The target is a type 1 glutamine amidotransferase from Weizmannia acidilactici.

Target sequence: MNIETEIGWFPVRFTEESLHHPYFKTFQASPDVLHWHGDTFTIPDGAVVLASSEACKNQAFLYGTNIVAFQFHPEVTEKIFQNFLIHAKEDLQLTGTYIQNEETMHAKMPDLSEIRRQFTAFLNAFSLSR

Starting minibinder: MMRFRLEGDRLIVEPAPNLKITIDVDTFDSSLVFENDRPSGEPEVSIEEALETAWRIVALIREERRQ

Predicted structure:
Amino acid sequence: MNIETEIGWFPVRFTEESLHHPYFKTFQASPDVLHWHGDTFTIPDGAVVLASSEACKNQAFLYGTNIVAFQFHPEVTEKIFQNFLIHAKEDLQLTGTYIQNEETMHAKMPDLSEIRRQFTAFLNAFSLSR
Amino acid sequence: MMRFRLEGDRLIVEPAPNLKITIDVDTFDSSLVFENDRPSGEPEVSIEEALETAWRIVALIREERRQ
């Protein structure tokens, strides 16, 4: 599926439906999250779209009660972010409307503890569902 | 025991028997898929720690493929 390439910190917007779902209710409505992608998944038939960004309408889905996909990286830690910078370094030469350079990504990095708290809440609800 | 396996461009992580996390290892397309078929017990390691390890493995795979 064709999309604009996203690299860096950009908001995703969760749908109203997802913000009332036990898995996703602790996310902010429009958190700034790490993106690193040039394509996205196709939404399976019967799945519910959970989130979008300006560049990419397929940012997350829920299929049934037990399959969740993210095109962004709510799992990011300082180590994971450094791994992207080091091991996907070639992508940092790209330019585009939704591509931040390394200086910008450092300047715009949100509070990673807040992202981690939101992701941990999702993991707890998802792994303990039922 | 947590298990890791690579199937083409997909790194599959199983921190518990019925919990599967799939990470796409493509250079340009990084995504996460979480599947929970039926929890049979507590994860053997924290899911966050498993994900940090998984991304380290992805980094090594991507580096090897570029060489």

Nothing here has been measured: the structures and all changes in binding are computed predictions.

The first candidate, L32F+R62F, gives a predicted loss against the starting design. Binder F32 keeps leucine's backbone hydrogen bond to target F70 and its packing on target E75. In the binder's helix, F62 rests on target H87, whereas arginine only grazed target A88. The binder shifts, however, and its E48 and E52 let go of target L123 and T77. The new aromatic contact may come at the expense of the helix's fit elsewhere.

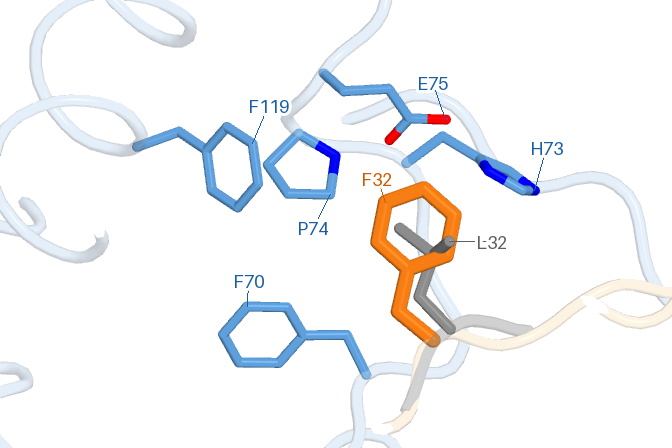
L32F near target F70, E75 and F119, with the old side chain gray, the new one orange and target residues blue. Throughout, dashed lines are the polar contacts of just the one model drawn; the discussion ignores those that don't recur across predictions.

With L32Y+R66T, computed binding falls sharply, and the model cannot place the binder reliably. Tyrosine puts a large, polar-tipped ring where binder L32 lay against target E75. Threonine is too short to reproduce binder R66's salt bridge to target E90 and its hydrogen bond to the backbone of target H87. Either change could be responsible.

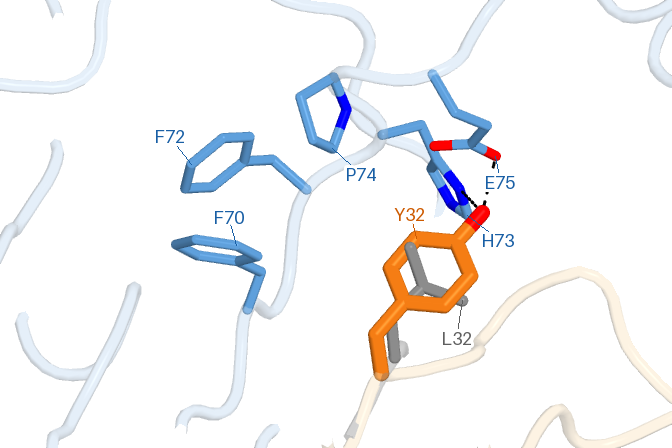
L32Y with target F70, H73 and E75.

L32K+L51I also brings a large predicted loss. The binder's two leucines both touched target E75, with L51 reaching target F119 as well. Lysine might seem a natural partner for a glutamate, but no dependable arrangement emerges to show such a pairing. A charge at one position and a beta-branched side chain at the other may disrupt their shared hydrophobic packing.

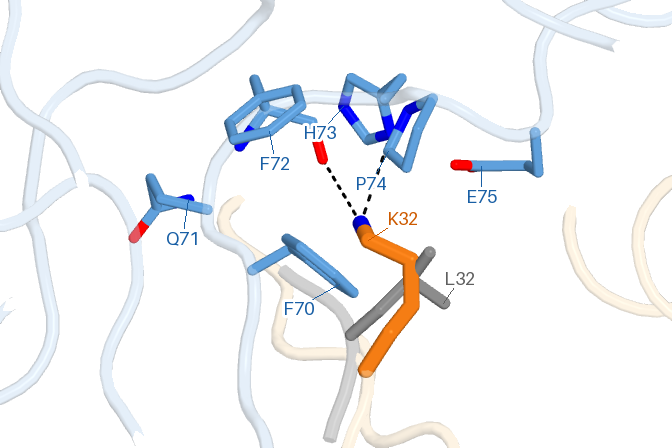
L32K with target F70, Q71 and E75.

For L19N+D37F, computed binding goes far down and the binder's position becomes uncertain. Its L19 lay against target F126, a greasy contact that polar asparagine is poorly suited to replace. Binder D37, in a loop, only brushed target N66, so the old contacts say little about what a phenylalanine does there.

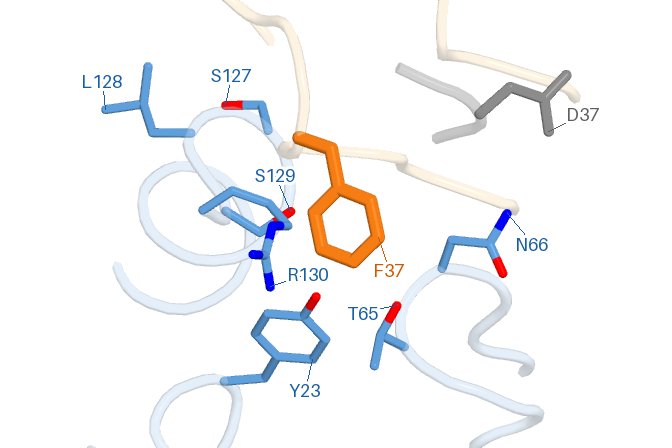
D37F laid onto the earlier pose, near target N66, S127 and S129.

F34W+L51F produces a large predicted loss, again without a trustworthy model of the complex. Binder F34 sat among target F70, F119, F122, L123 and F126, while its backbone paired with target V68. Binder L51 also touched target F119. Enlarging both side chains may overfill this hydrophobic patch, though the pair does not reveal whether either would fit alone.

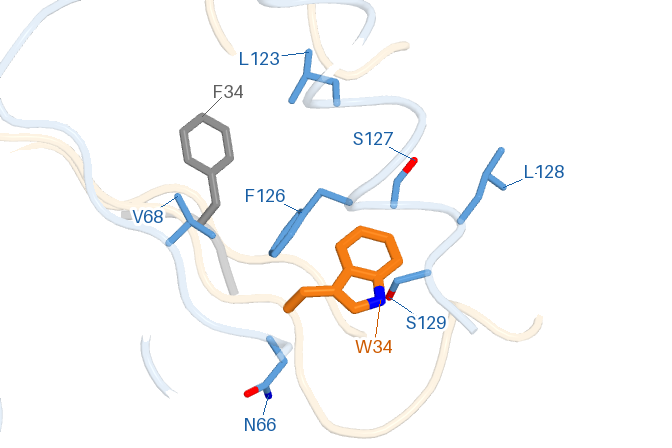
F34W laid onto the earlier pose, near target V68, L123 and F126.

Computed binding goes down with V33P+E48R, and the pose is left in doubt. Binder V33 made little contact, but it lies between two residues whose backbones pair with a target strand. Proline lacks an amide hydrogen and could distort that stretch. E48R reverses the charge of a binder residue that hydrogen-bonded to target T120 and leaned on target L123.

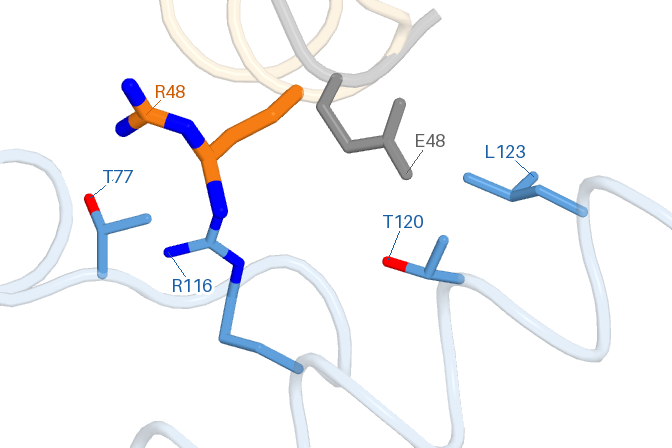
E48R with target T77, R116, T120 and L123.

D29T+E35L yields a predicted loss. Threonine removes the like-charge pairing of binder D29 with target D39, hydrogen-bonds to that residue's backbone and touches target T40. Binder L35 lies on target I67, as glutamate did. Elsewhere, binder F28 gains target W36 and binder E48 loses target L123. Most of this looks favorable, and the contacts do not explain the decline.

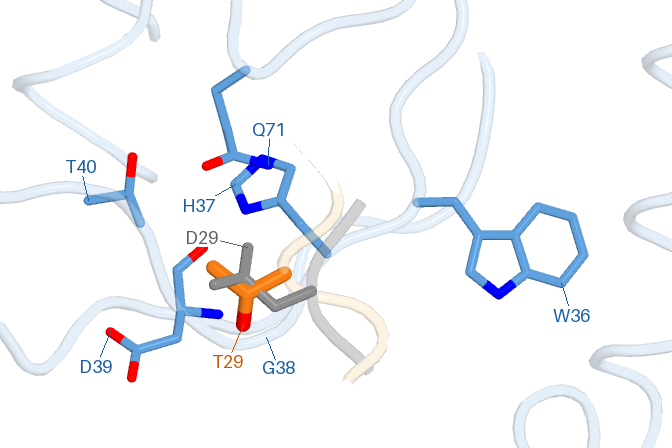
D29T with target D39, T40 and Q71.

S30N+P43L delivers a large predicted gain and becomes the running best. Binder S30 had a backbone hydrogen bond to target Q71, while N30 bonds to the backbone of target W36. Leucine at binder position 43 reaches target S127, where proline had no lasting contact.

The neighbors move too. Binder F28 now lies against target T5, W36 and H37, and binder D29 escapes its close approach to the like charge of target D39, although binder E48 leaves target T120 and L123. A better-seated loop is a plausible explanation, but the credit belongs to the pair, and both edits are carried forward.

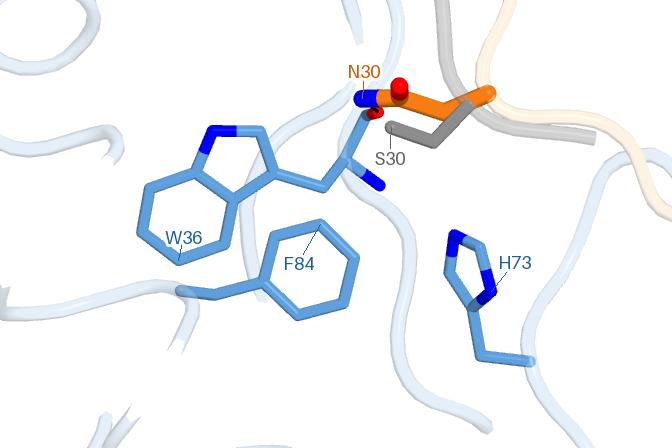
S30N with target W36, H73 and F84.

On this new background, F28L+L32N causes a large predicted loss. Binder F28 was nestled among target T5, W36, H37, G38, D91 and L94, with backbone hydrogen bonds to target G38 and D39. Binder L32 paired with target F70. The binder now adopts a different pose in which neither replacement holds a stable contact, suggesting that one or both of the original side chains help anchor it.

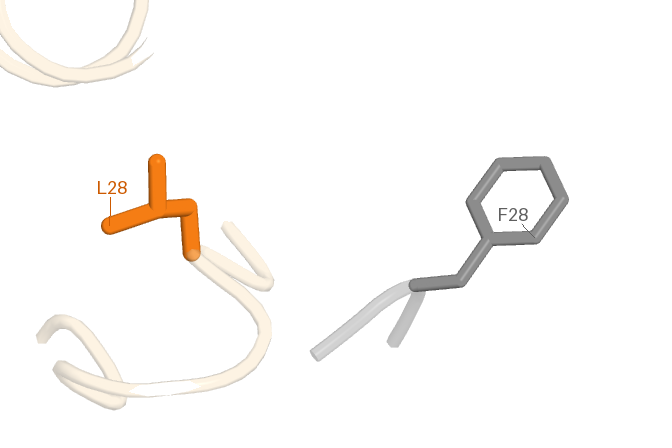
F28L, with the old binder laid onto the new pose and no target residue close enough to draw.

E48D+A59Y leaves computed binding about the same, so the running best stands. Binder E48 had settled into a salt bridge with target R116, and the shorter aspartate preserves it, along with contact to target T77. Tyrosine extends binder position 59 from target H87 to F84 and A88, while binder W55 loses a backbone hydrogen bond to target N83. These changes may offset each other, or each may matter little.

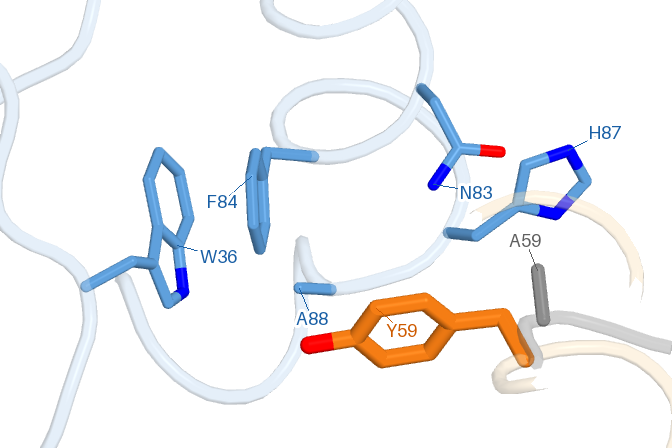
A59Y with target F84, H87 and A88.

Computed binding goes up with N36L+L51F, which takes over as the running best. Binder L36 keeps the backbone hydrogen bonds to target N66. It gives up asparagine's bonds to the backbones of target F126 and S127 and packs against those residues instead. Binder F51 meets target E75 and F119, as leucine did, but with a broader surface.

Fuller nonpolar packing could explain the gain, though the edits cannot be separated. Since L51F is accommodated here, its earlier loss probably involved F34W, alone or in combination.

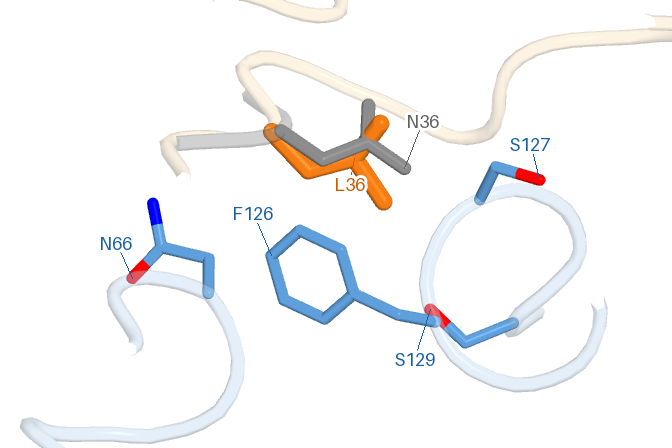
N36L with target N66, F126 and S127.

R5Y+A59Y makes no appreciable difference to computed binding and is not kept. Binder position 5 has no persistent contact with the target as either residue. Binder Y59 again spreads across target F84, H87 and A88. Two similar results with different partner edits suggest that this site has room for a ring but gains little from it.

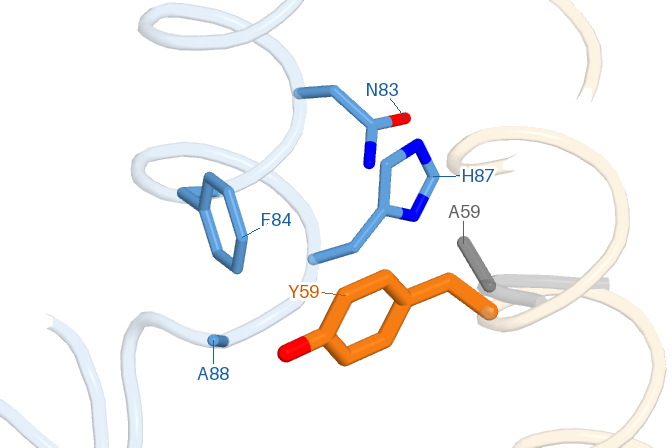
A59Y with target N83, F84, H87 and A88.

A large predicted loss follows L19V+E52H. Valine at binder position 19 no longer reaches target F126. Binder H52 retains glutamate's hydrogen bond to target T77 and its packing on K79 and I80, but lacks a negative charge to complement that lysine.

Farther away, binder F28, D29 and L32 lose contacts with target D39, Q71 and E75, respectively. New contacts, including a salt bridge from binder R66 to target E90, apparently do not compensate. Either edit could lie behind the rearrangement.

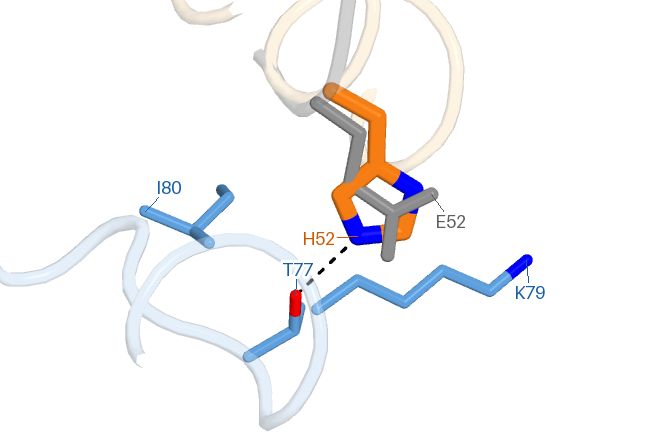
E52H with target T77, K79 and I80.

With D29N+A59E, computed binding drops. Binder N29 adds a hydrogen bond to target Q71 but stops packing on target D39 and T40. Binder E59 hydrogen-bonds to target H87 and touches N83, and binder I47 picks up target F119. The cost of stripping water from these polar groups may outweigh the new bonds, though the contacts give no clear cause.

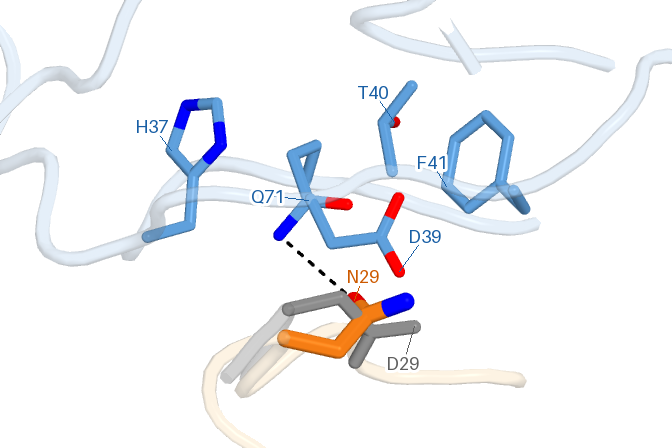
D29N with target D39, T40 and Q71.

N30F+I47Y sends computed binding steeply down. Binder F30 abandons asparagine's bond to the backbone of target W36 and moves to target F70 and E75, the partners of binder L32 in the running best. Binder Y47 stays on target L123. As the pose shifts, binder F28 trades target T5 and H37 for F84 and A88, and binder L19 leaves target F126. The added bulk seems to pull the loop and strand out of register.

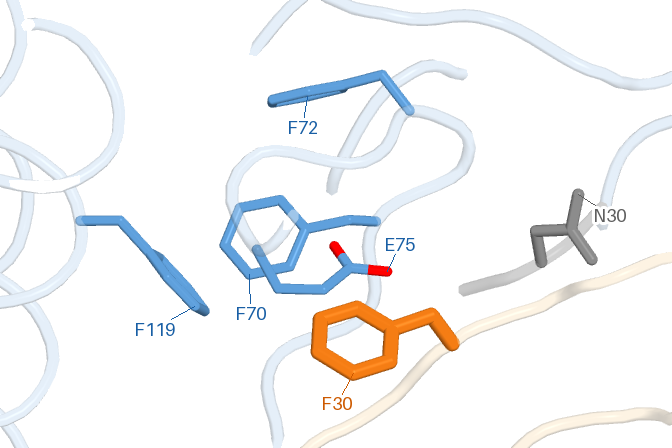
N30F, with the old binder laid onto the new pose, near target F70, E75 and F119.

The result of F28M+N30Q is a predicted loss. Binder M28 preserves the backbone bonds to target G38 and D39, but of phenylalanine's packing partners only G38 remains. Binder Q30 lies on target W36 and F84 and makes backbone hydrogen bonds with Q71 and H73, replacing asparagine's bond to W36. Neighboring binder D29 loses target D39 and Q71. A flexible methionine probably cannot fill the space of the ring, and the longer amide may also disturb the loop.

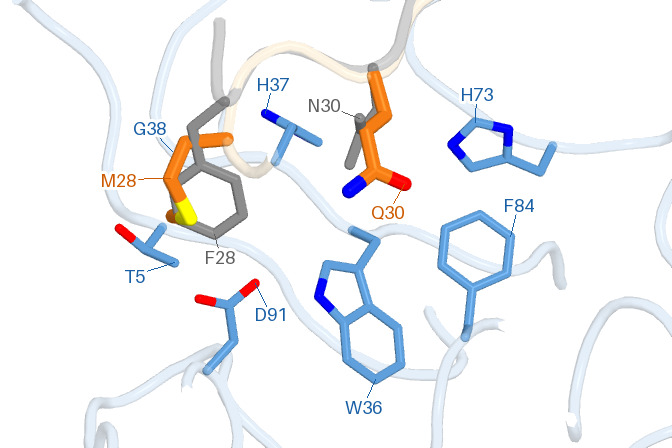
F28M+N30Q with target T5, W36, H37, G38 and F84.

L32V+F34W lowers computed binding. Both binder positions keep their backbone pairing, but valine falls short of target E75, and tryptophan loses target F122 while retaining the rest of the hydrophobic patch. Binder L19 and D29 also slip off target F126 and D39. The strand apparently stays paired while its side chains fit less well.

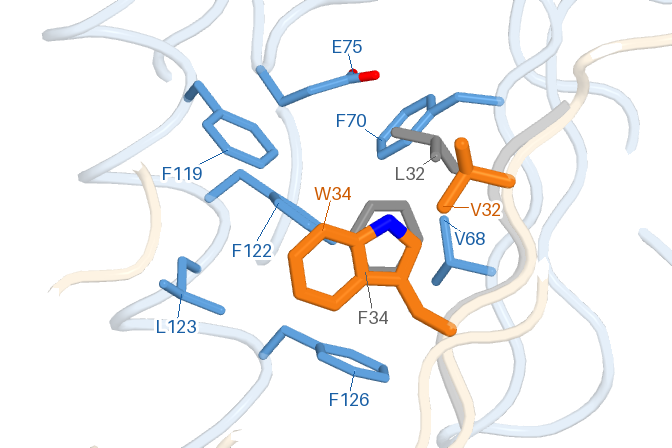
L32V+F34W with target F70, E75, F122 and F126.

The best design overall is S30N+N36L+P43L+L51F, with a confidently modelled interface and a large predicted gain over the start.

Final sequence: MMRFRLEGDRLIVEPAPNLKITIDVDTFDNSLVFELDRPSGELEVSIEEAFETAWRIVALIREERRQ

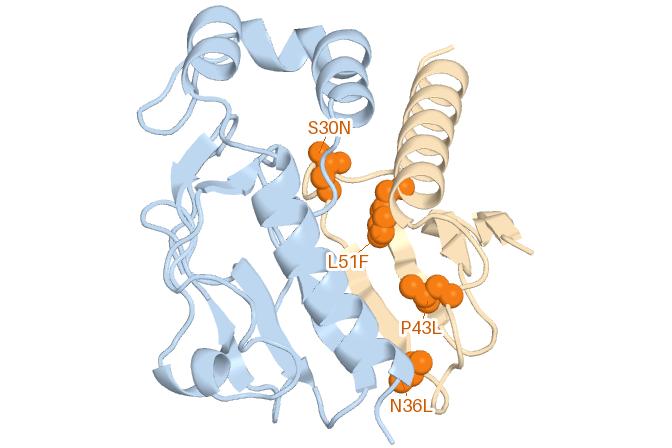
The final complex, with the target pale blue, the binder pale orange and side chains that differ from the start as orange spheres.

For this target, the predictions favor a binder strand whose positions 32, 34 and 36 pair through the backbone with target F70, V68 and N66. Leucine, phenylalanine and leucine, respectively, fare best there. F34 occupies the target's hydrophobic patch of F70, F119, F122, L123 and F126, and binder L19, L43, I47 and F51 add nonpolar packing around it.

In the loop before that strand, the predictions favor an aromatic ring at binder position 28, against target W36 and H37, and a short amide at 30 that can reach the backbone of target W36. Along the helix, the best design places acidic residues at 48 and 52, near target R116 and K79. Binder W55, never varied, lies on target H73, I80 and F84 and hydrogen-bonds to E75. Alanine appears sufficient at binder position 59.

The changes to be wary of are shrinking binder L19 or F28, replacing L32 or D29, enlarging N30 or F34, and putting proline in the pairing strand. Each was tried alongside another edit, so these cautions are inferences. Across the candidates, an extra hydrogen bond or aromatic contact is no guarantee of a predicted gain, especially when it displaces packing the binder already has.